# Minibinder mutations against glucose 1-dehydrogenase

The target is glucose 1-dehydrogenase from the Terrabacteria group.

Target sequence: MTRALAAEWAKYGITVNAIGPGFFDSEMTHASVNTPEFQQYVKMSCPMGRIGKEGELNPALLFLAAKESSYVTGQTIYVDGGWTSI

Starting binder: SPPSKAALRFAKILVKNMPLRNIVTYVQFIALNELPKLSDKQIIELFKVFMKRLKKLFGGKPPKSLKRYIYKVFKKFLSPKSAKKLEKVLDQN

Folding the sequences together gives this model.
């Protein structure tokens, strides 16, 4: 999807990238990610041993939005504490 | 609620200042950070602001595929009833 849309919309001057979030505490996920069972699972399975904090997705979004990132298209940036590296 | 009103106001500012190149990035940011805080009514309101911004950026009708992409993203945060309302807004824009 990301690569295909990047190719299709390049003619409009639109870059298309994706962010692959790990587990993050949010209003939608709060009850699920704050159980002791889930937290222990994260400590054992995530290389950084924690879920993402509020705001930790923002730097990737800012990088992709930056004027100087105009040649970056069709890419996925994973903000997941190393989860997809294992 | 007061947090959802602030989130809507901030999201509207983002959309109104969104440059053409970064439409997809802004959609993704809003979907990750702001849409979860909004009611169905507020999501539909924001979508209308989005459609108006697209018309301005393209100087007329934006690509149908781009409008449908944004619709599909917003629809994920809505009840089925509200998704039908969103589809009518898409069809009118």
């Amino acid at each position: 999807m990301t690569r295909a849309l990047a190719a299709e919309w390049a003619k409009y001057g639109i870059t298309v990238n994706a962010i692959g979030p790990g587990f993050f505490d949010s209003e939608m996920t709060h009850a699920s990610v704050n159980t002791p069972e889930f937290q222990q699972y994260v400590k054992m399975s995530c290389p950084m041993g924690r879920i993402g904090k509020e705001g930790e997705l923002n730097p990737a979004l800012l990088f992709l939005a930056a004027k100087e990132s105009s040649y970056v298209t069709g890419q996925t940036i994973y903000v997941d504490g190393g989860w997809t590296s294992i | 609620s007061p947090p959802s009103k602030a989130a809507l106001r901030f999201a509207k500012i983002l959309v109104k200042n969104m440059p053409l190149r970064n439409i997809v990035t802004y959609v993704q940011f809003i979907a990750l950070n702001e849409l979860p805080k909004l009611s169905d009514k507020q999501i539909i309101e924001l979508f209308k602001v989005f459609m108006k911004r697209l018309k301005k950026l393209f100087g007329g009708k934006p690509p149908k595929s781009l409008k449908r992409y944004i619709y599909k993203v917003f629809k994920k945060f809505l009840s089925p009833k509200s998704a039908k309302k969103l589809e009518k807004v898409l069809d009118q824009n």

All structures and binding effects here are model predictions, so experiments could tell a different story.

## Helix 4 and the start of helix 2

The starting binder is the first reference, and S65I + F77L is the first candidate. Binder S65, in helix 4, hydrogen bonds to target W9, while F77 has no consistent target contact. The pair is predicted to be strongly damaging and is dropped. No reliable pose emerges, so the lost hydrogen bond cannot be told apart from a possible effect of F77L on the binder's fold.

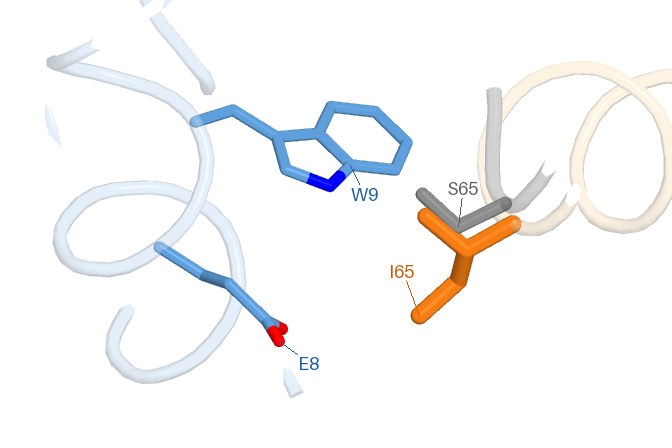
S65I beside target E8 and W9, with the old side chain gray, the new one orange and target residues blue. Here and below, any dashes link polar atoms that lie close in one sampled model; the discussion ignores those that don't recur across predictions.

I23R + F77Y changes F77 along with binder I23, a helix 2 residue that grazes target I14. The candidate ranks far lower, and the reference stays. Its placement is uncertain. A charge beside the nonpolar target I14 may be costly, but F77Y could also be responsible.

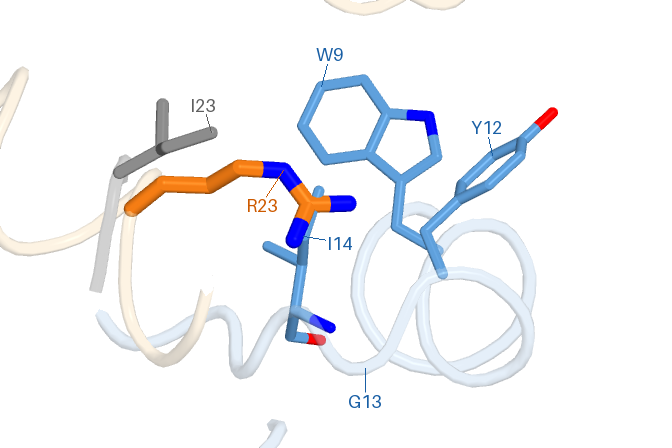
I23R near target W9, Y12, G13 and I14, with the variant laid onto the earlier pose.

N22V alters the loop before helix 2, where binder N22 rests against target A65 and hydrogen bonds to its backbone. Predicted affinity increases, and this becomes the reference. V22 still touches target A65, but the pose shifts. Binder P3 reaches target E27, and binder R21 exchanges one hydrogen bond to target T15 for another and bonds to the target L64 backbone. Binder T25 leaves target L64 and A65. A small nonpolar side chain plausibly suits the alanine, though the gain may come from the wider rearrangement.

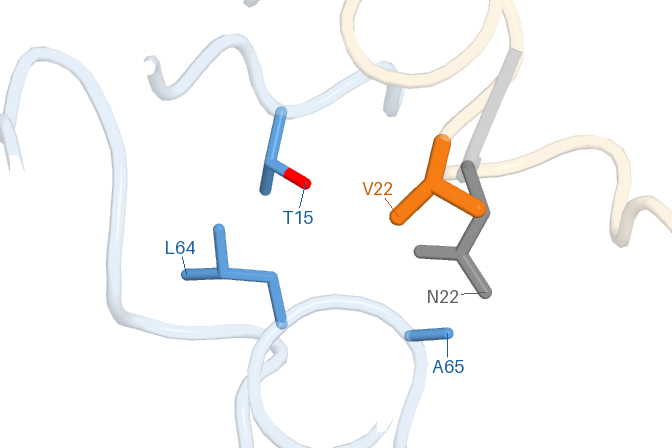
N22V with target T15, L64 and A65.

## Helix 1 near target E27

In P3E + E87K, binder P3 lies against target E27, whereas E87 in helix 5 has no lasting target partner. The pair is predicted to be neutral and is not kept. E3 touches target S26 and E27 and hydrogen bonds to the latter's backbone. Repulsion between the neighboring glutamates may offset that bond.

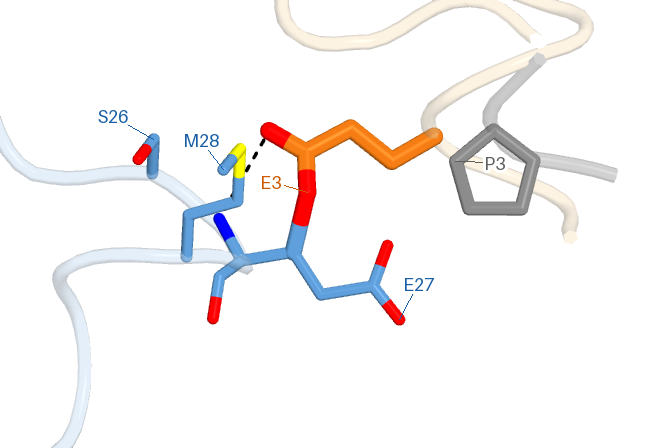
P3E with target S26, E27 and M28.

## The loop at position 21 and nearby helices

R21K + V22N restores the asparagine beside target A65 and replaces binder R21. That arginine lies against target T15 and S70, hydrogen bonds to T15, including backbone to backbone, and bonds to the backbone of target L64, A65 and A66. The candidate comes out behind in the prediction and is discarded. It has no dependable pose; undoing the valine probably costs something, and the lysine may too.

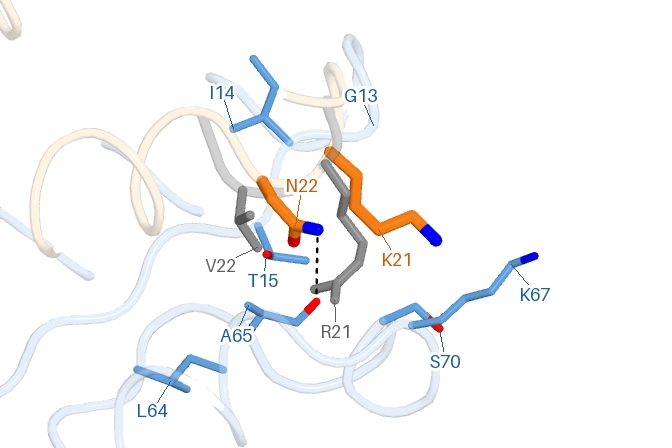
R21K + V22N among target residues including T15, L64, A65 and S70.

R21Y + Y69W replaces the same arginine and enlarges binder Y69, which meets target L5 from helix 4. Predicted affinity decreases sharply, leaving the reference in place. The complex is too uncertain to read contacts from. Tyrosine is unlikely to reproduce the arginine's hydrogen bonds, although the tryptophan's share is unknown.

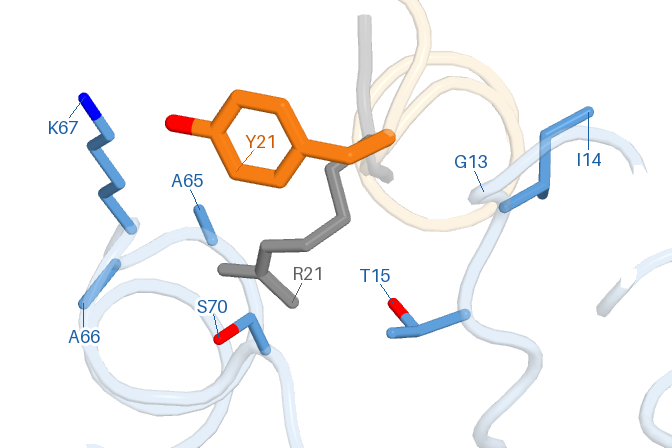
R21Y near target T15, A65, A66 and S70.

Y26K + L66K puts lysines where binder Y26 covers target L61 and A65 and binder L66 leans on target W9. This is predicted to be highly deleterious, and neither mutation is kept. No trustworthy pose results. Both sites face nonpolar side chains, which would offer little compensation for stripping water from a charged group.

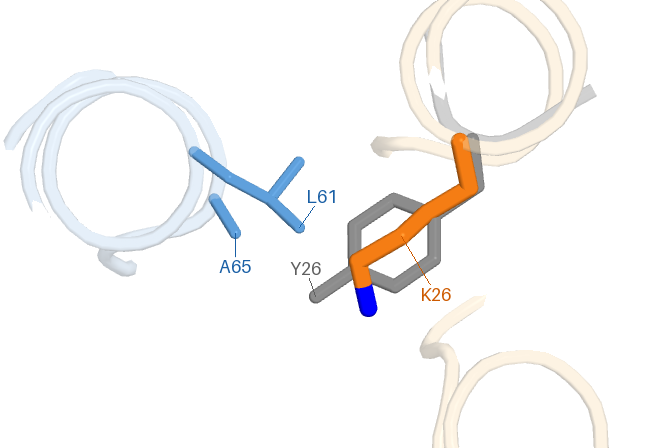
Y26K with target L61 and A65.

R21K alone keeps the positive charge at the position bridging target T15 and the L64 to A66 backbone. It ranks far below the reference and is set aside. With no settled pose, the reason is an inference: charge seems insufficient, and lysine's compact amine probably cannot span the backbone carbonyls as arginine's broad guanidinium group can.

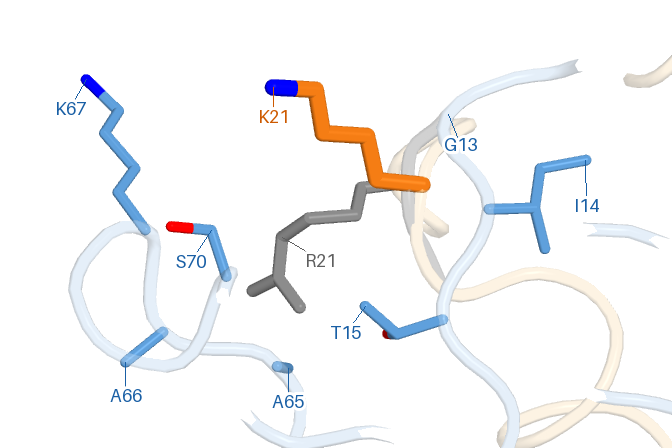
R21K near target T15, A65, A66 and S70.

R21F swaps that bridging arginine for a nonpolar ring. The mutation is predicted to be severely damaging, so R21 stays. The binder cannot be placed with confidence. Phenylalanine is flat, like guanidinium, but its side chain donates no hydrogen bonds, suggesting that shape and bulk are also insufficient.

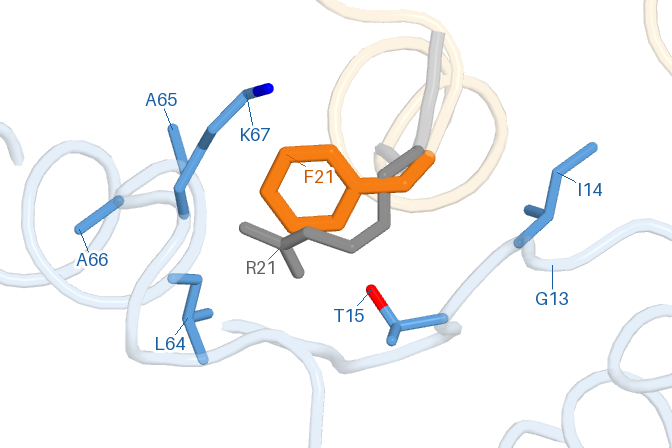
R21F near target T15, L64, A65 and A66.

R21H + F29W combines another replacement of the arginine with a larger ring at binder F29, which contacts target I19 and L61 from helix 2. The pair falls far behind in the prediction and is dropped. Again there is no clear pose. Histidine can hydrogen bond but may lack the reach, and the effect of F29W is not isolated.

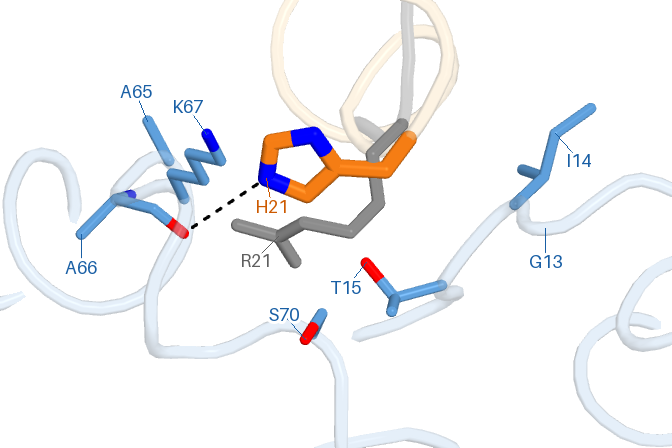
R21H near target T15, A65, A66 and S70.

## Helices 1 and 3

P3E + F58A revisits binder P3, next to target E27, and trims F58 in helix 3. F58 touches target Y12 in the starting design but has no stable target contact in the reference. The combination is predicted to be advantageous and becomes the reference. E3 again meets target S26 and bonds to the target E27 backbone despite the like charge, while A58 stays off the interface. Elsewhere, binder F10 gains contact with target N58, binder T25 meets target N17, and binder Y26 hydrogen bonds to the target L61 backbone. Since P3E is neutral alongside E87K, removing the ring may help the helices settle, but neither mutation is tested alone.

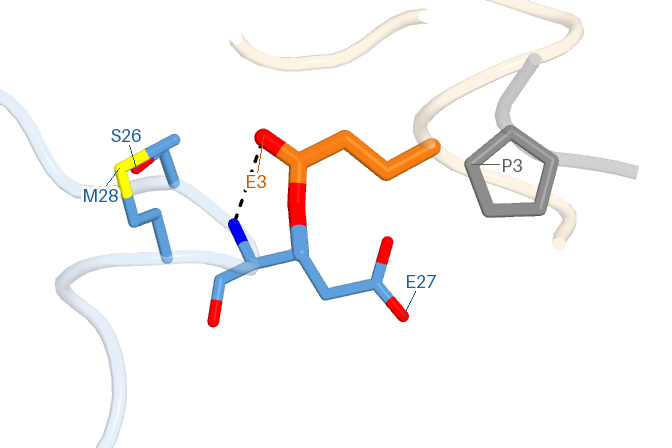
P3E beside target S26, E27 and M28.

## Helix 2 against target L61

Y26V + F29L replaces two aromatic residues with smaller aliphatic ones. Binder Y26 touches target L61 and A65 and bonds to the L61 backbone; binder F29 spans target I19, L57 and L61. Predicted affinity decreases greatly, and the reference holds. V26 loses regular contact, and L29 retains only target L61. The pose moves, bringing binder L20 onto target I14 and binder T25 onto target L61, but parting helix 1 from target E27 and N58. The smaller side chains probably cannot cover this nonpolar patch.

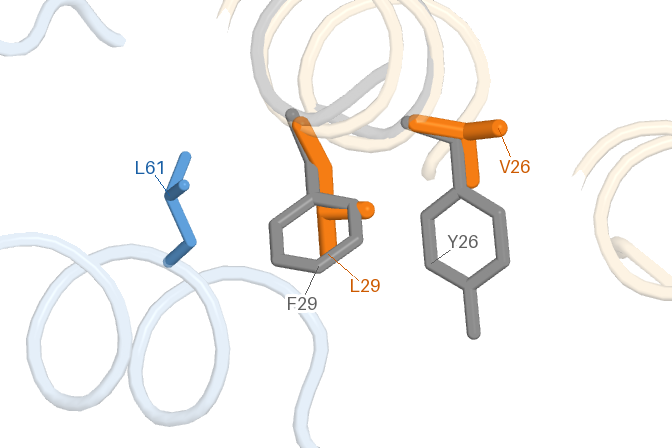
Y26V + F29L around target L61, with the old binder laid onto the new pose.

Y26I + Q28Y changes the same tyrosine together with binder Q28, which sits against target L5. This candidate ranks much lower and is not carried forward. I26 only brushes target L61, and Y28 contacts target A18. Binder E3 loses its hydrogen bond, and binder F10 leaves target N58. Losing the ring and hydroxyl of Y26 is a likely cause, consistent with the other replacements there, though each has an accompanying mutation.

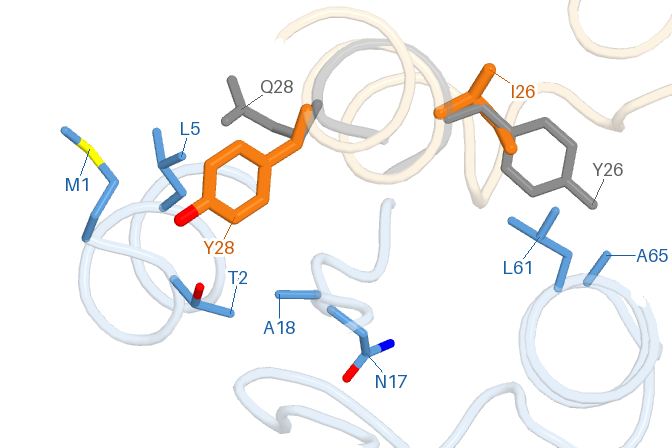
Y26I + Q28Y among target residues including L5, A18, L61 and A65.

## Helix 1 and the approach to helix 2

E3L + R21S removes the binder's negative charge beside target E27, whose backbone E3 bonds to, and shortens the arginine that reaches target L64 to A66. The pair is predicted to be strongly deleterious and is discarded. No credible pose is found. Serine's short reach fits the earlier results at position 21, which makes the leucine hard to judge.

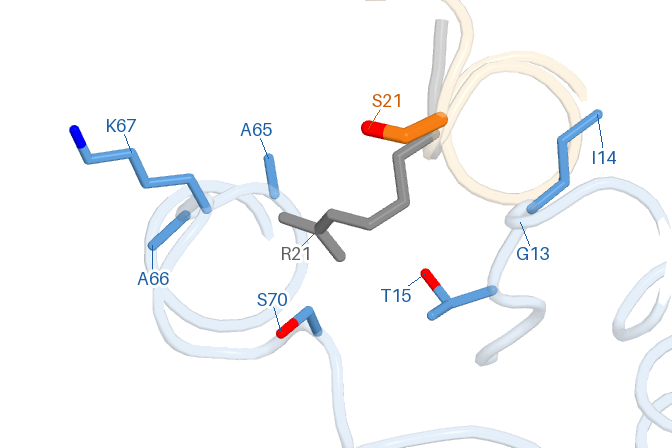
R21S near target T15, A65, A66 and S70.

E3H + I23E replaces that same glutamate and adds a negative charge where binder I23 lightly touches target I14. It comes out far behind in the prediction, so the reference is unchanged. The binding geometry is unresolved. Candidates with either charge at position 23 fare poorly, hinting at a need for a nonpolar residue, but losing E3 could also contribute.

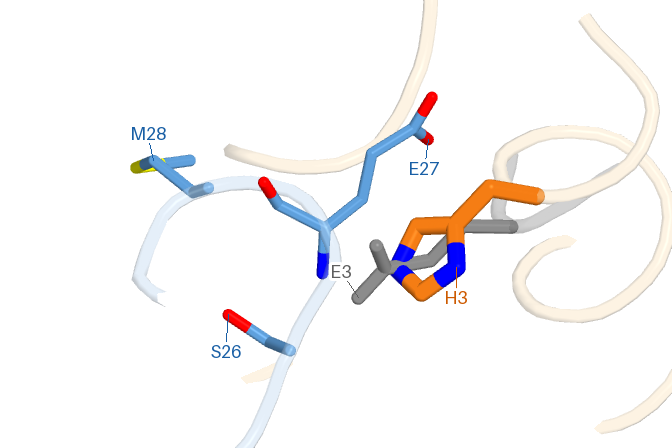
E3H near target S26, E27 and M28, with the variant laid onto the earlier pose.

## Helices 2, 4 and 5

F29Y + S65V adds a hydroxyl to the binder ring facing target I19, L57 and L61, and replaces binder S65, which now only skims target W9. The pair is predicted to be beneficial and becomes the reference. Y29 keeps target I19 and L61 but not L57, while V65 nestles against target W9 and Y12. Better cover of these aromatic rings is a plausible reason, although F29Y may share the credit. The similar S65I appears in a much poorer candidate, but with F77L and an earlier pose, so the two are not directly comparable.

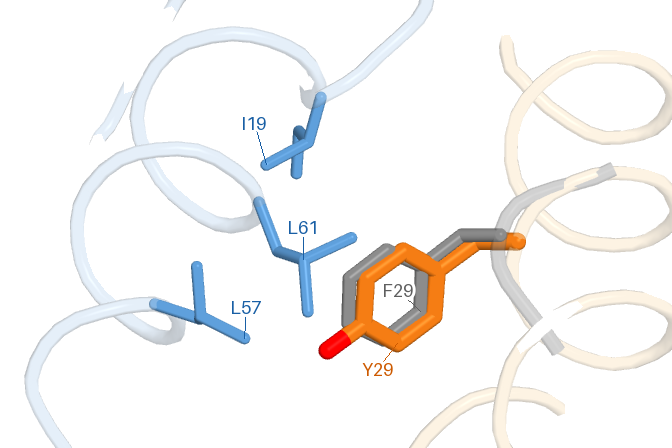
F29Y with target I19, L57 and L61.

D91K reverses a charge in binder helix 5, at a position with no persistent target contact. Predicted affinity is essentially unchanged, and the mutation is not kept. K91 also stays off the interface, which probably explains why it is tolerated.

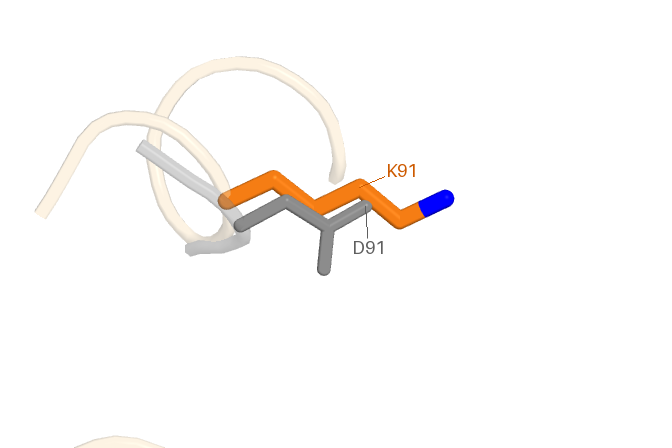
D91K, with no target residue close enough to be drawn.

## The whole interface

The best design carries P3E + N22V + F29Y + F58A + S65V. It ranks far higher than the starting binder, and its interface is predicted with confidence.

Final binder: SPESKAALRFAKILVKNMPLRVIVTYVQYIALNELPKLSDKQIIELFKVFMKRLKKLAGGKPPKVLKRYIYKVFKKFLSPKSAKKLEKVLDQN

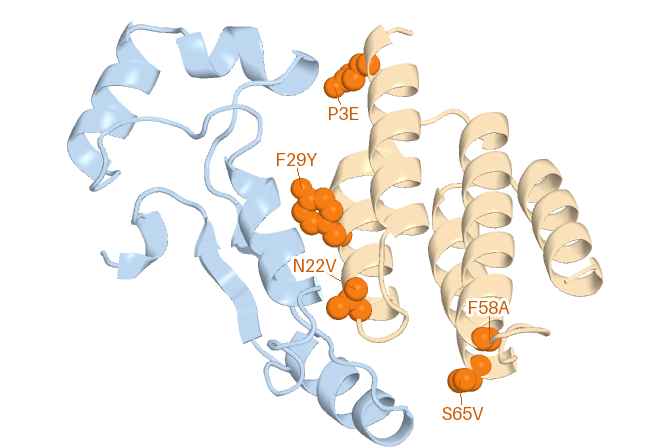
The final complex, with the target pale blue, the binder pale orange and side chains that differ from the start as orange spheres.

The predictions favor a polar anchor flanked by nonpolar packing. The clearest preference is for arginine at binder position 21, hydrogen bonding to target T15 and the backbone of target L64 to A66. Next to it, valine at 22 is preferred to asparagine against target A65.

Along helix 2, the predictions favor tyrosine at 26 and tyrosine or phenylalanine at 29 around target L61, with binder T25 bonding to the backbone of target T15 and N17. Binder V24, V65, L66 and Y69 supply nonpolar surface around target W9, while binder E3, F10 and L14 extend the interface to target E27, N58 and L61, respectively.

The predictions argue against replacing R21, even with lysine. On the weaker evidence of paired mutations, they also disfavor charges at binder positions 23, 26 and 66, smaller aliphatic residues at 26 and 29, and changes to F77. Charge reversals on helix 5 bring no apparent gain.